Side-chain swaps in a minibinder for a Stage 0 sporulation protein A homolog

The target is the Stage 0 sporulation protein A homolog from Cellulosilyticum, possibly a single domain of it.

Target sequence: MIRILLYDEEIEERRQLCKQILKYYEAYKLVVQISEFEDYVSVLDALKKENFELVVIAQDGTFSLEVVDRVRHMKPDIKLLWCSDLDFAIRSYDVQAKYFLKKPISEETLAQALKKCELTS

Starting binder: NSNLSKEEKKELIREAKRDFHIRFIATLQAELKMYQAAGDPANAVIIANDKKNLVAVKKDLKAVS

Co-folded model of the target and the binder:
């Protein structure tokens, strides 16, 4: 079972991302469990208590950089996908994100990013 | 942290956001000063990106202040 952390404060966007991620892995017959979070404190608590194969950070605004940086600090080797309304492509190298997506996110670009996370093999 | 009330968690998050925004403003200002002093046209894209981020983070700081 693949455990995924998904953080986004915007409820409808987060639920749509969850559906798209499930659809992607269902095509590979993989059992996936997505844990959804809407606040920073809950994300940090989850990272302390559980193991995840992938962390997806889709929170808007400049604070998203602090979240991603903290996730990388806590989990040096975790696979990290970062989606933002701001152009953080240059800074995504500093946090070793597997893929950075500038919003808006299409089903196709999300699938390309998930492929680069290499959880299907 | 698991024992925090909803209001205590909200205030902790607000303080964390404020502290980050102040730090990121200082970082961007120091980077811009460094790039401007270097005067290397190869840094034009990074400078433009830092200026956009500086505008965004100042707006975000005001929103949580």
């Amino acid at each position: 079972m693949i455990r995924i952390l998904l953080y986004d404060e915007e409820i409808e966007e987060r639920r749509q991302l969850c559906k798209q991620i499930l659809k992607y892995y269902e095509a590979y017959k993989l059992v996936v469990q997505i844990s959804e979070f809407e606040d920073y404190v809950s994300v940090l608590d989850a990272l302390k208590k559980e193991n995840f194969e992938l962390v997806v950070i889709a929170q808007d605004g400049t604070f998203s950089l602090e979240v991603v940086d903290r996730v990388r600090h806590m989990k040096p080797d975790i696979k990290l996908l970062w989606c933002s309304d701001l152009d953080f492509a240059i800074r995504s190298y500093d946090v070793q994100a597997k893929y950075f997506l500038k919003k808006p996110i299409s089903e196709e670009t999300l699938a390309q990013a998930l492929k680069k996370c290499e959880l299907t093999s | 942290n698991s024992n925090l009330s909803k209001e205590e968690k909200k205030e902790l998050i607000r303080e964390a956001k404020r502290d980050f925004h102040i730090r990121f403003i200082a970082t961007l200002q120091a980077e811009l000063k460094m790039y401007q002093a270097a005067g290397d046209p190869a840094n034009a894209v990074i400078i433009a990106n830092d200026k956009k981020n500086l505008v965004a983070v100042k707006k975000d700081l005001k929103a949580v202040s």

All structures and effects on binding described here come from computation, not measurement.

Round 1 makes the swaps A26P and N49G in the starting binder, our parent, and computed binding goes down sharply. N49, in the binder's second helix, hydrogen-bonds to the backbone of target D87 and rests against target I90; glycine does neither. Position 26, in the first helix, has no lasting target contact either way. Proline and glycine both tend to destabilize helices, so the fold may suffer too.

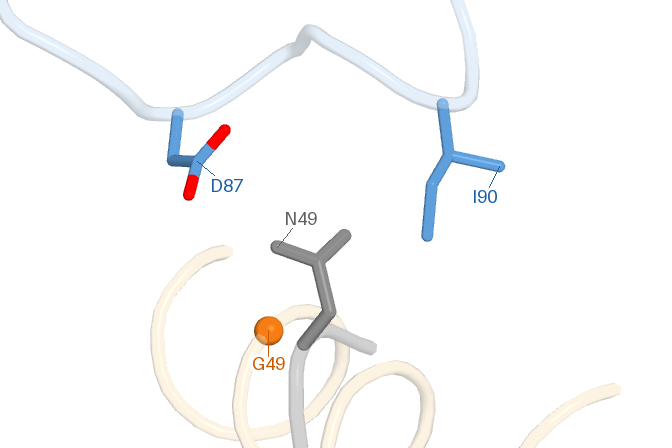
N49G beside target D87 and I90, with the old side chain gray, the new one orange and target residues blue. The close-ups each come from a single predicted structure, whose polar contacts are dashed; the text counts only contacts that most of the models share.

Round 2 tries K17I with R23E, and the design ranks far lower. In the parent's first helix, K17 forms a salt bridge with target E9 and lies against F63, while R23 pairs with target E66. The variant cannot be placed reliably. Plausibly, these acidic sites need positive partners, and the swaps remove both.

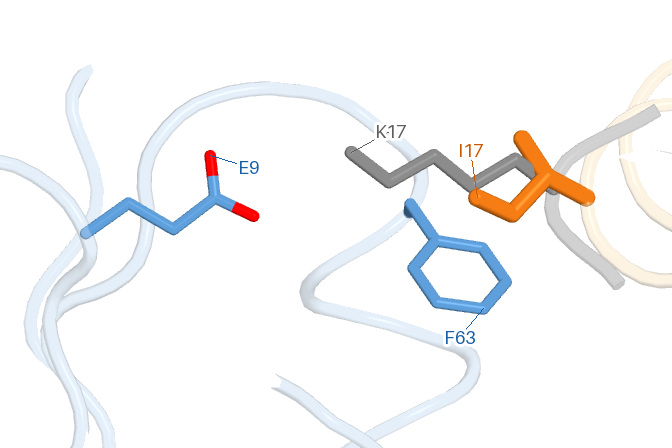
K17I with target E9 and F63.

With F24M and D60E in round 3, the modelled interface deteriorates badly. F24, in the first helix, touches target L65 and R91, whereas methionine reaches only L65. In the second helix, E60 preserves the hydrogen bonds from D60 to target T62 and adds contact with G61. Binder A16, N49 and A56 lose packing, suggesting a wider disturbance.

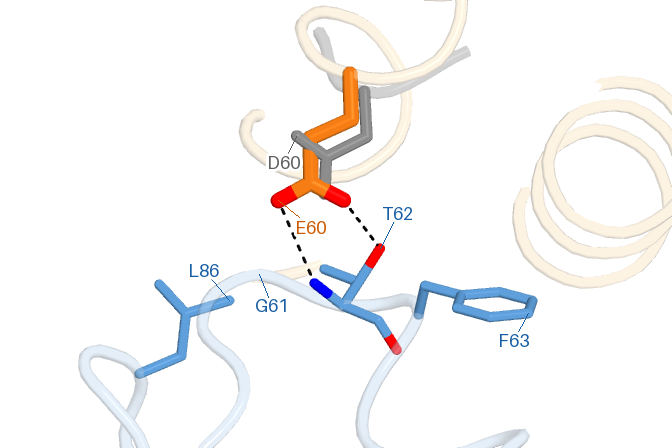
D60E among target G61, T62, F63 and L86.

Round 4 combines F24Y and V57F, and ranks lower. Tyrosine keeps target L65 but trades packing against R91 for a hydrogen bond. F57 retains valine's contact with target T62 and also reaches F88. However, binder K9, I13 and A16 lose contacts, so the larger side chains may shift how the binder sits.

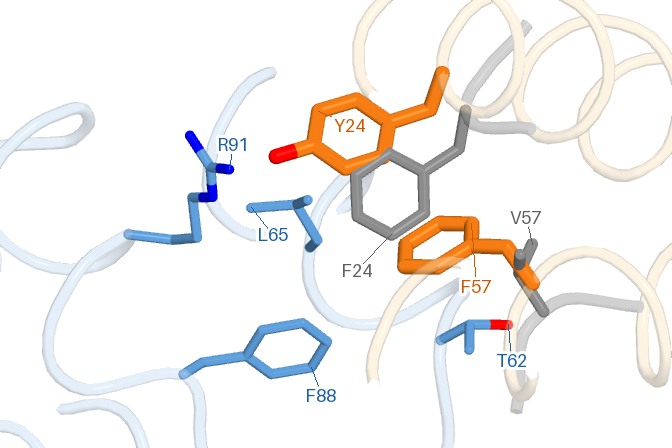
F24Y and V57F near target T62, L65, F88 and R91.

Computed binding goes down steeply in round 5, with F24N and E31P. Both parent residues meet target R91, F24 through packing and E31 through a salt bridge. No trustworthy arrangement emerges for the variant, perhaps because it gives up both interactions and puts proline into the first helix.

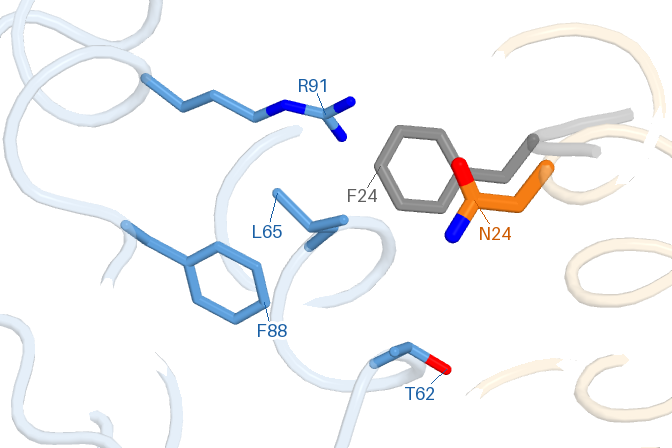
F24N with target T62, L65, F88 and R91.

Round 6 introduces R23I and L28F, and the design ranks much lower. Isoleucine cannot replace the salt bridge from R23 to target E66, while L28 only grazes target R91 to begin with. The missing charge is a reasonable suspect, but the variant's position is too uncertain for its contacts to be read.

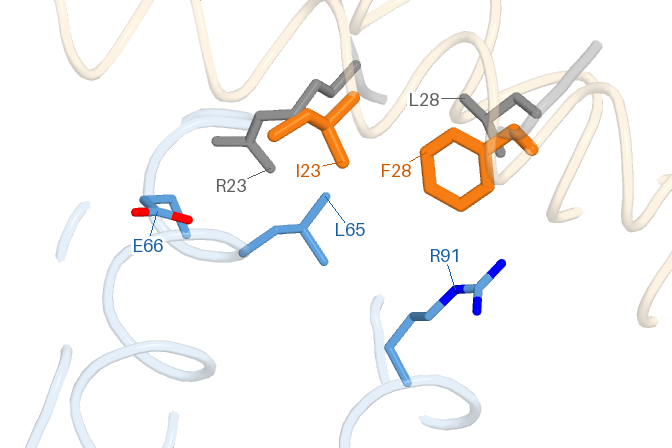
L28F and R23I near target L65, E66 and R91.

In round 7, L12I and F24L make the modelled interface deteriorate greatly. Position 12 just brushes target V41 with either side chain. L24 holds target L65 but loses R91, and binder F20 comes away from target T62. A flat aromatic ring may suit the space beside the arginine better than a branched chain does.

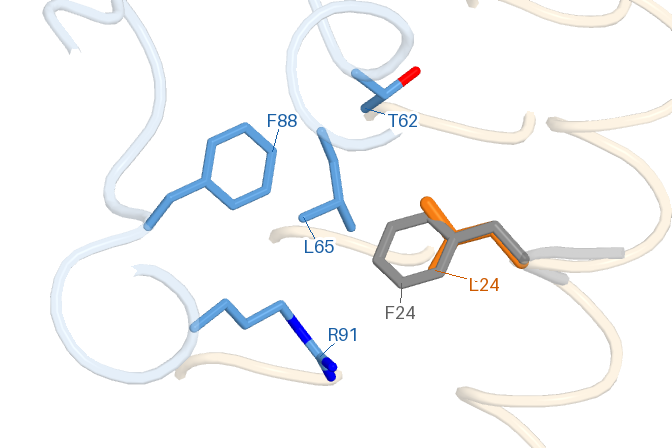
F24L with target T62, L65, F88 and R91.

The pair R23Y and F24V, in round 8, ranks far below the parent. The binder gives up its salt bridge to target E66 and the ring that spans target L65 and R91. The prediction settles on no dependable placement, and either loss could be responsible.

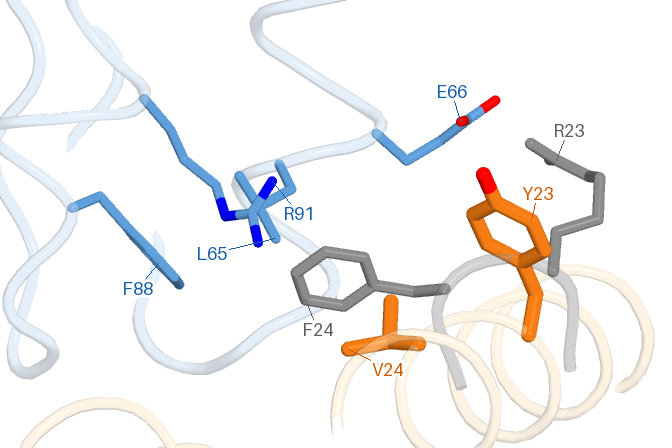
F24V and R23Y near target L65, E66, F88 and R91.

Round 9 brings N1S and I46F, and the modelled interface improves. In the second helix, I46 only skims target I90, but phenylalanine settles against it, probably burying more nonpolar surface. In the terminal loop, S1 hydrogen-bonds to target D45, where N1 has no stable contact. Binder F24 also gains target F88. The swaps cannot be credited separately, and both pass into the new parent.

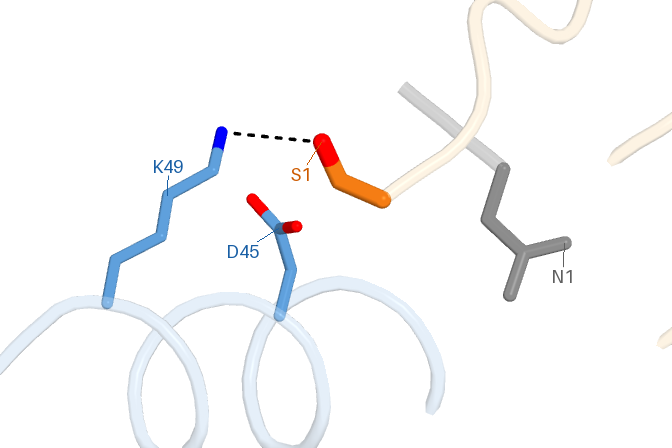
N1S beside target D45 and K49, with the old binder laid onto the new pose.

With H21Y and N53L in round 10, computed binding goes up. H21 hydrogen-bonds to target T62, whereas tyrosine lies against F63. N53 sits loosely near target T62, D87, F88 and R91, whereas leucine packs with F88. Binder F24 exchanges target F88 for T62, and A16 loses its packing with F63. Each swap offers nonpolar surface to a target phenylalanine, a likely source of the gain. Both join the parent.

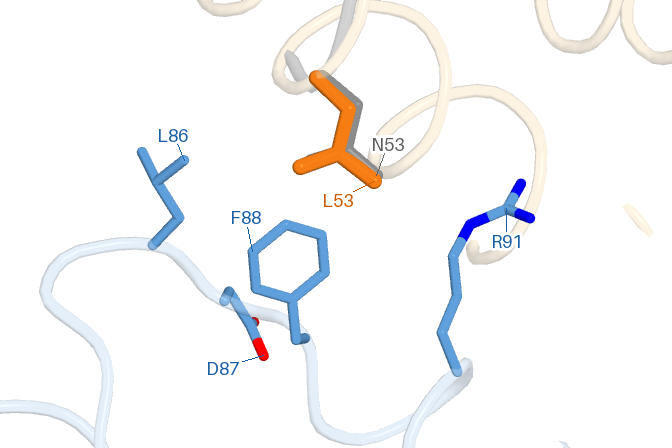
N53L among target L86, D87, F88 and R91.

Round 11 tests K17P and F24L on this parent, and ranks far lower. Proline still touches target F63, but forfeits the salt bridge to E9 and probably strains the helix. Leucine keeps only L65 of the ring's target partners, T62, L65 and R91. Binder K9 also loses its salt bridge to target D39.

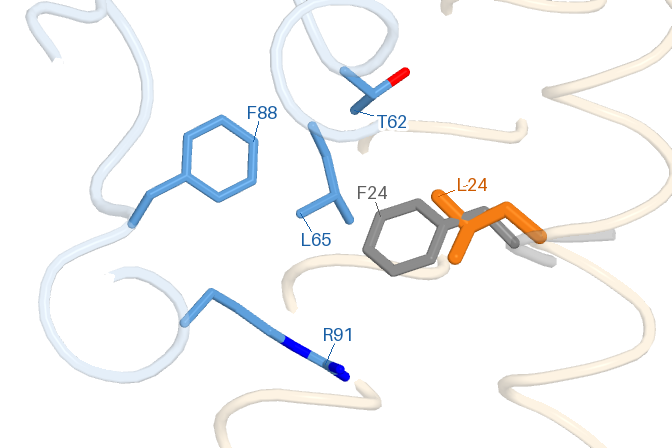
F24L with target T62, L65, F88 and R91.

The modelled interface deteriorates sharply with F20M and R23L in round 12. Methionine touches the same target residues as F20 in the first helix: T62, F63, L65 and E66. L23, however, loses the salt bridge to E66, and binder K9 and I13 let go of target D39. The lost charge may matter, though a flexible methionine could also fill the site less well than a ring.

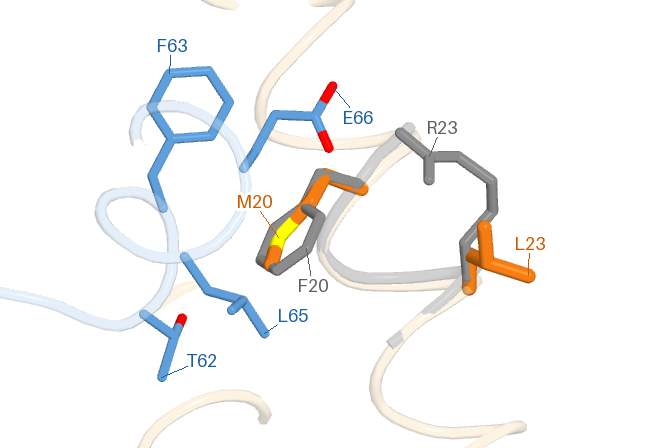
F20M and R23L with target T62, F63, L65 and E66.

Round 13 makes K17V and D60W, and computed binding goes down a long way. Valine cannot pair with target E9, and tryptophan replaces the small carboxylate that hydrogen-bonds to target T62. The binder's placement becomes uncertain, so lost polar contacts and crowding are only possible explanations.

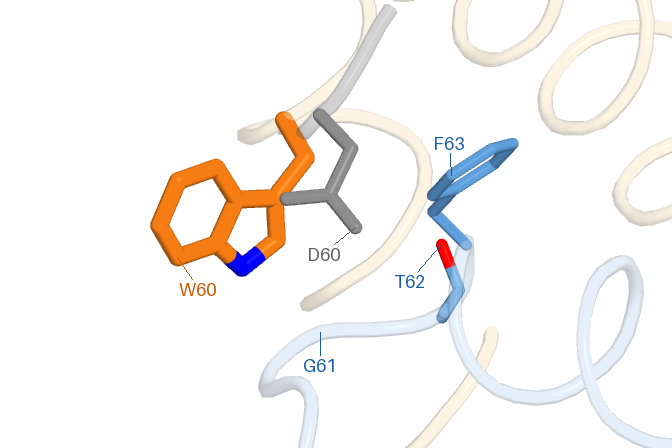
D60W beside target G61, T62 and F63.

A16F and Y21P, in round 14, rank lower than the parent. F16 turns alanine's faint contacts with target Y40 and F63 into real packing, and binder L12 gains target V41. P21 loses tyrosine's contact with F63 and probably disrupts the helix, which could mask any benefit from F16.

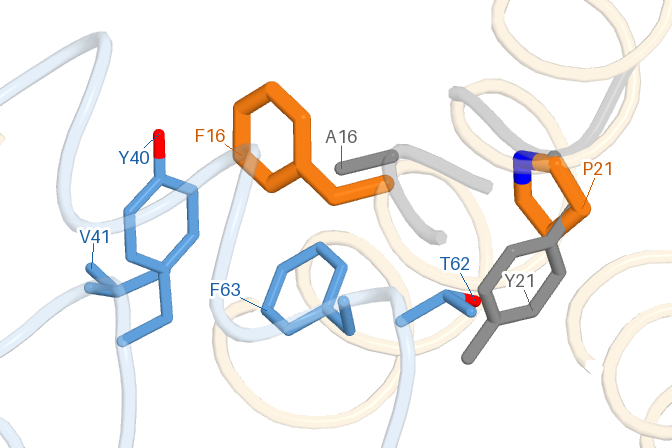
A16F and Y21P near target Y40, V41, T62 and F63.

In round 15, K9R and F24Q send computed binding down. Arginine reproduces lysine's salt bridge to target D39 and its contact with V41. Glutamine only brushes target L65 and leaves T62 and R91, while binder N49 and A56 lose their hold on target D87 and L86. The contacts point toward the missing ring as the likelier cause.

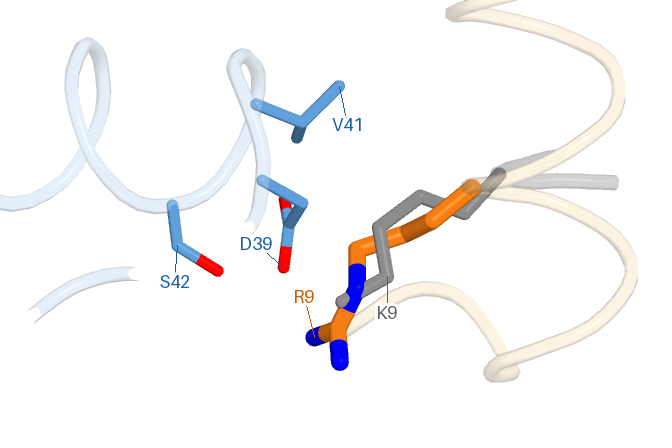
K9R with target D39, V41 and S42.

Round 16 pairs E31Q with D60H, and the modelled interface deteriorates. The salt bridge to target R91 becomes a neutral hydrogen bond. H60 touches target G61 and T62 and still hydrogen-bonds to T62, but no longer to its backbone. These weaker polar links seem to outweigh a new hydrogen bond from binder N49 to R91.

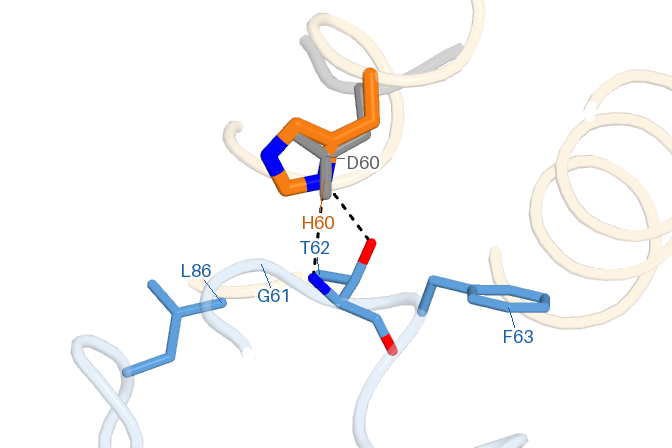
D60H among target G61, T62, F63 and L86.

With L28F and F46Q, round 17 ranks lower. F28 now lies against target R91, but binder F24 loses both R91 and T62, so one ring may be displacing the other. Q46 still touches target I90, though a polar amide is presumably a poorer partner for isoleucine.

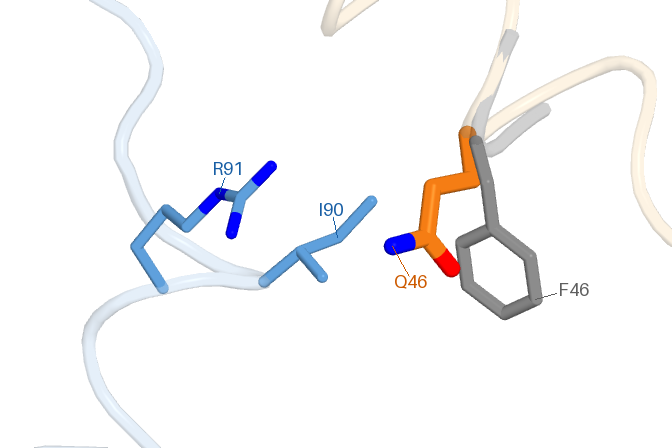
F46Q beside target I90 and R91.

Round 18 tries F20Y and V57T, and computed binding goes down heavily. Tyrosine keeps target F63 and E66 but loses T62 and L65. T57 replaces valine's packing against T62 with a hydrogen bond. Each swap introduces a hydroxyl, which may be costly where nonpolar surfaces meet closely.

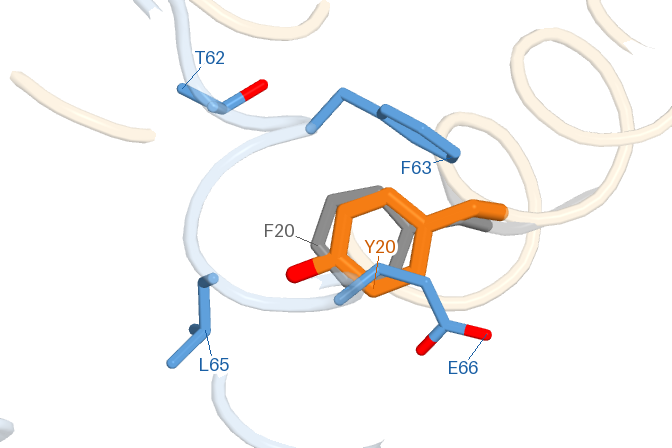
F20Y with target T62, F63, L65 and E66.

In round 19, F20I and V45T rank far lower. Binder position 45 has no persistent target contact before or after. Isoleucine loses target T62 and L65, and the salt bridges from binder K9 to target D39 and from R23 to target E66 disappear. The shape of F20 may help seat the whole first helix.

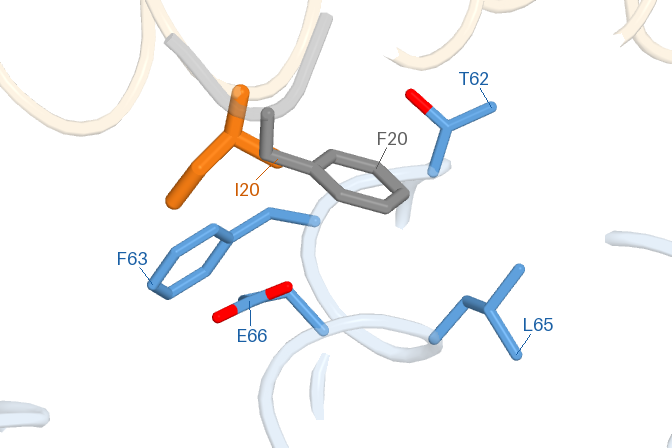
F20I with target T62, F63, L65 and E66.

The best design is the parent from round 10, carrying N1S, H21Y, I46F and N53L. It ranks higher than the start, and its interface is predicted with confidence, although the contact from S1 to target D45 is not among those it retains.

Final binder: SSNLSKEEKKELIREAKRDFYIRFIATLQAELKMYQAAGDPANAVFIANDKKLLVAVKKDLKAVS

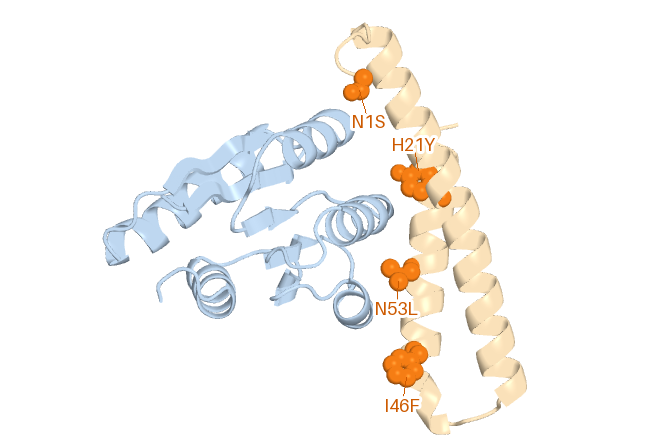
The final complex, with the target pale blue, the binder pale orange and side chains changed from the start as orange spheres.

The predictions favor a nonpolar core with phenylalanine at binder positions 20 and 24, covering target T62, F63 and L65 and reaching E66 and R91. Every design that replaces either ring ranks lower, though always with a second swap alongside. They also favor more packing around this core, with Y21 against target F63, F46 against I90 and L53 against F88, while I13, A56 and V57 cover target V41, L86 and T62.

Around the core, the favored charges complement the target's: positive side chains at binder 9, 17 and 23 for target D39, E9 and E66, and acids at binder 31 and 50 for target R91. Short polar side chains, N49 and D60, suit the target backbone at D87 and T62. The predictions argue against removing these charges, putting proline or glycine into the helices, and exchanging the central rings for aliphatic, polar or hydroxyl-bearing side chains.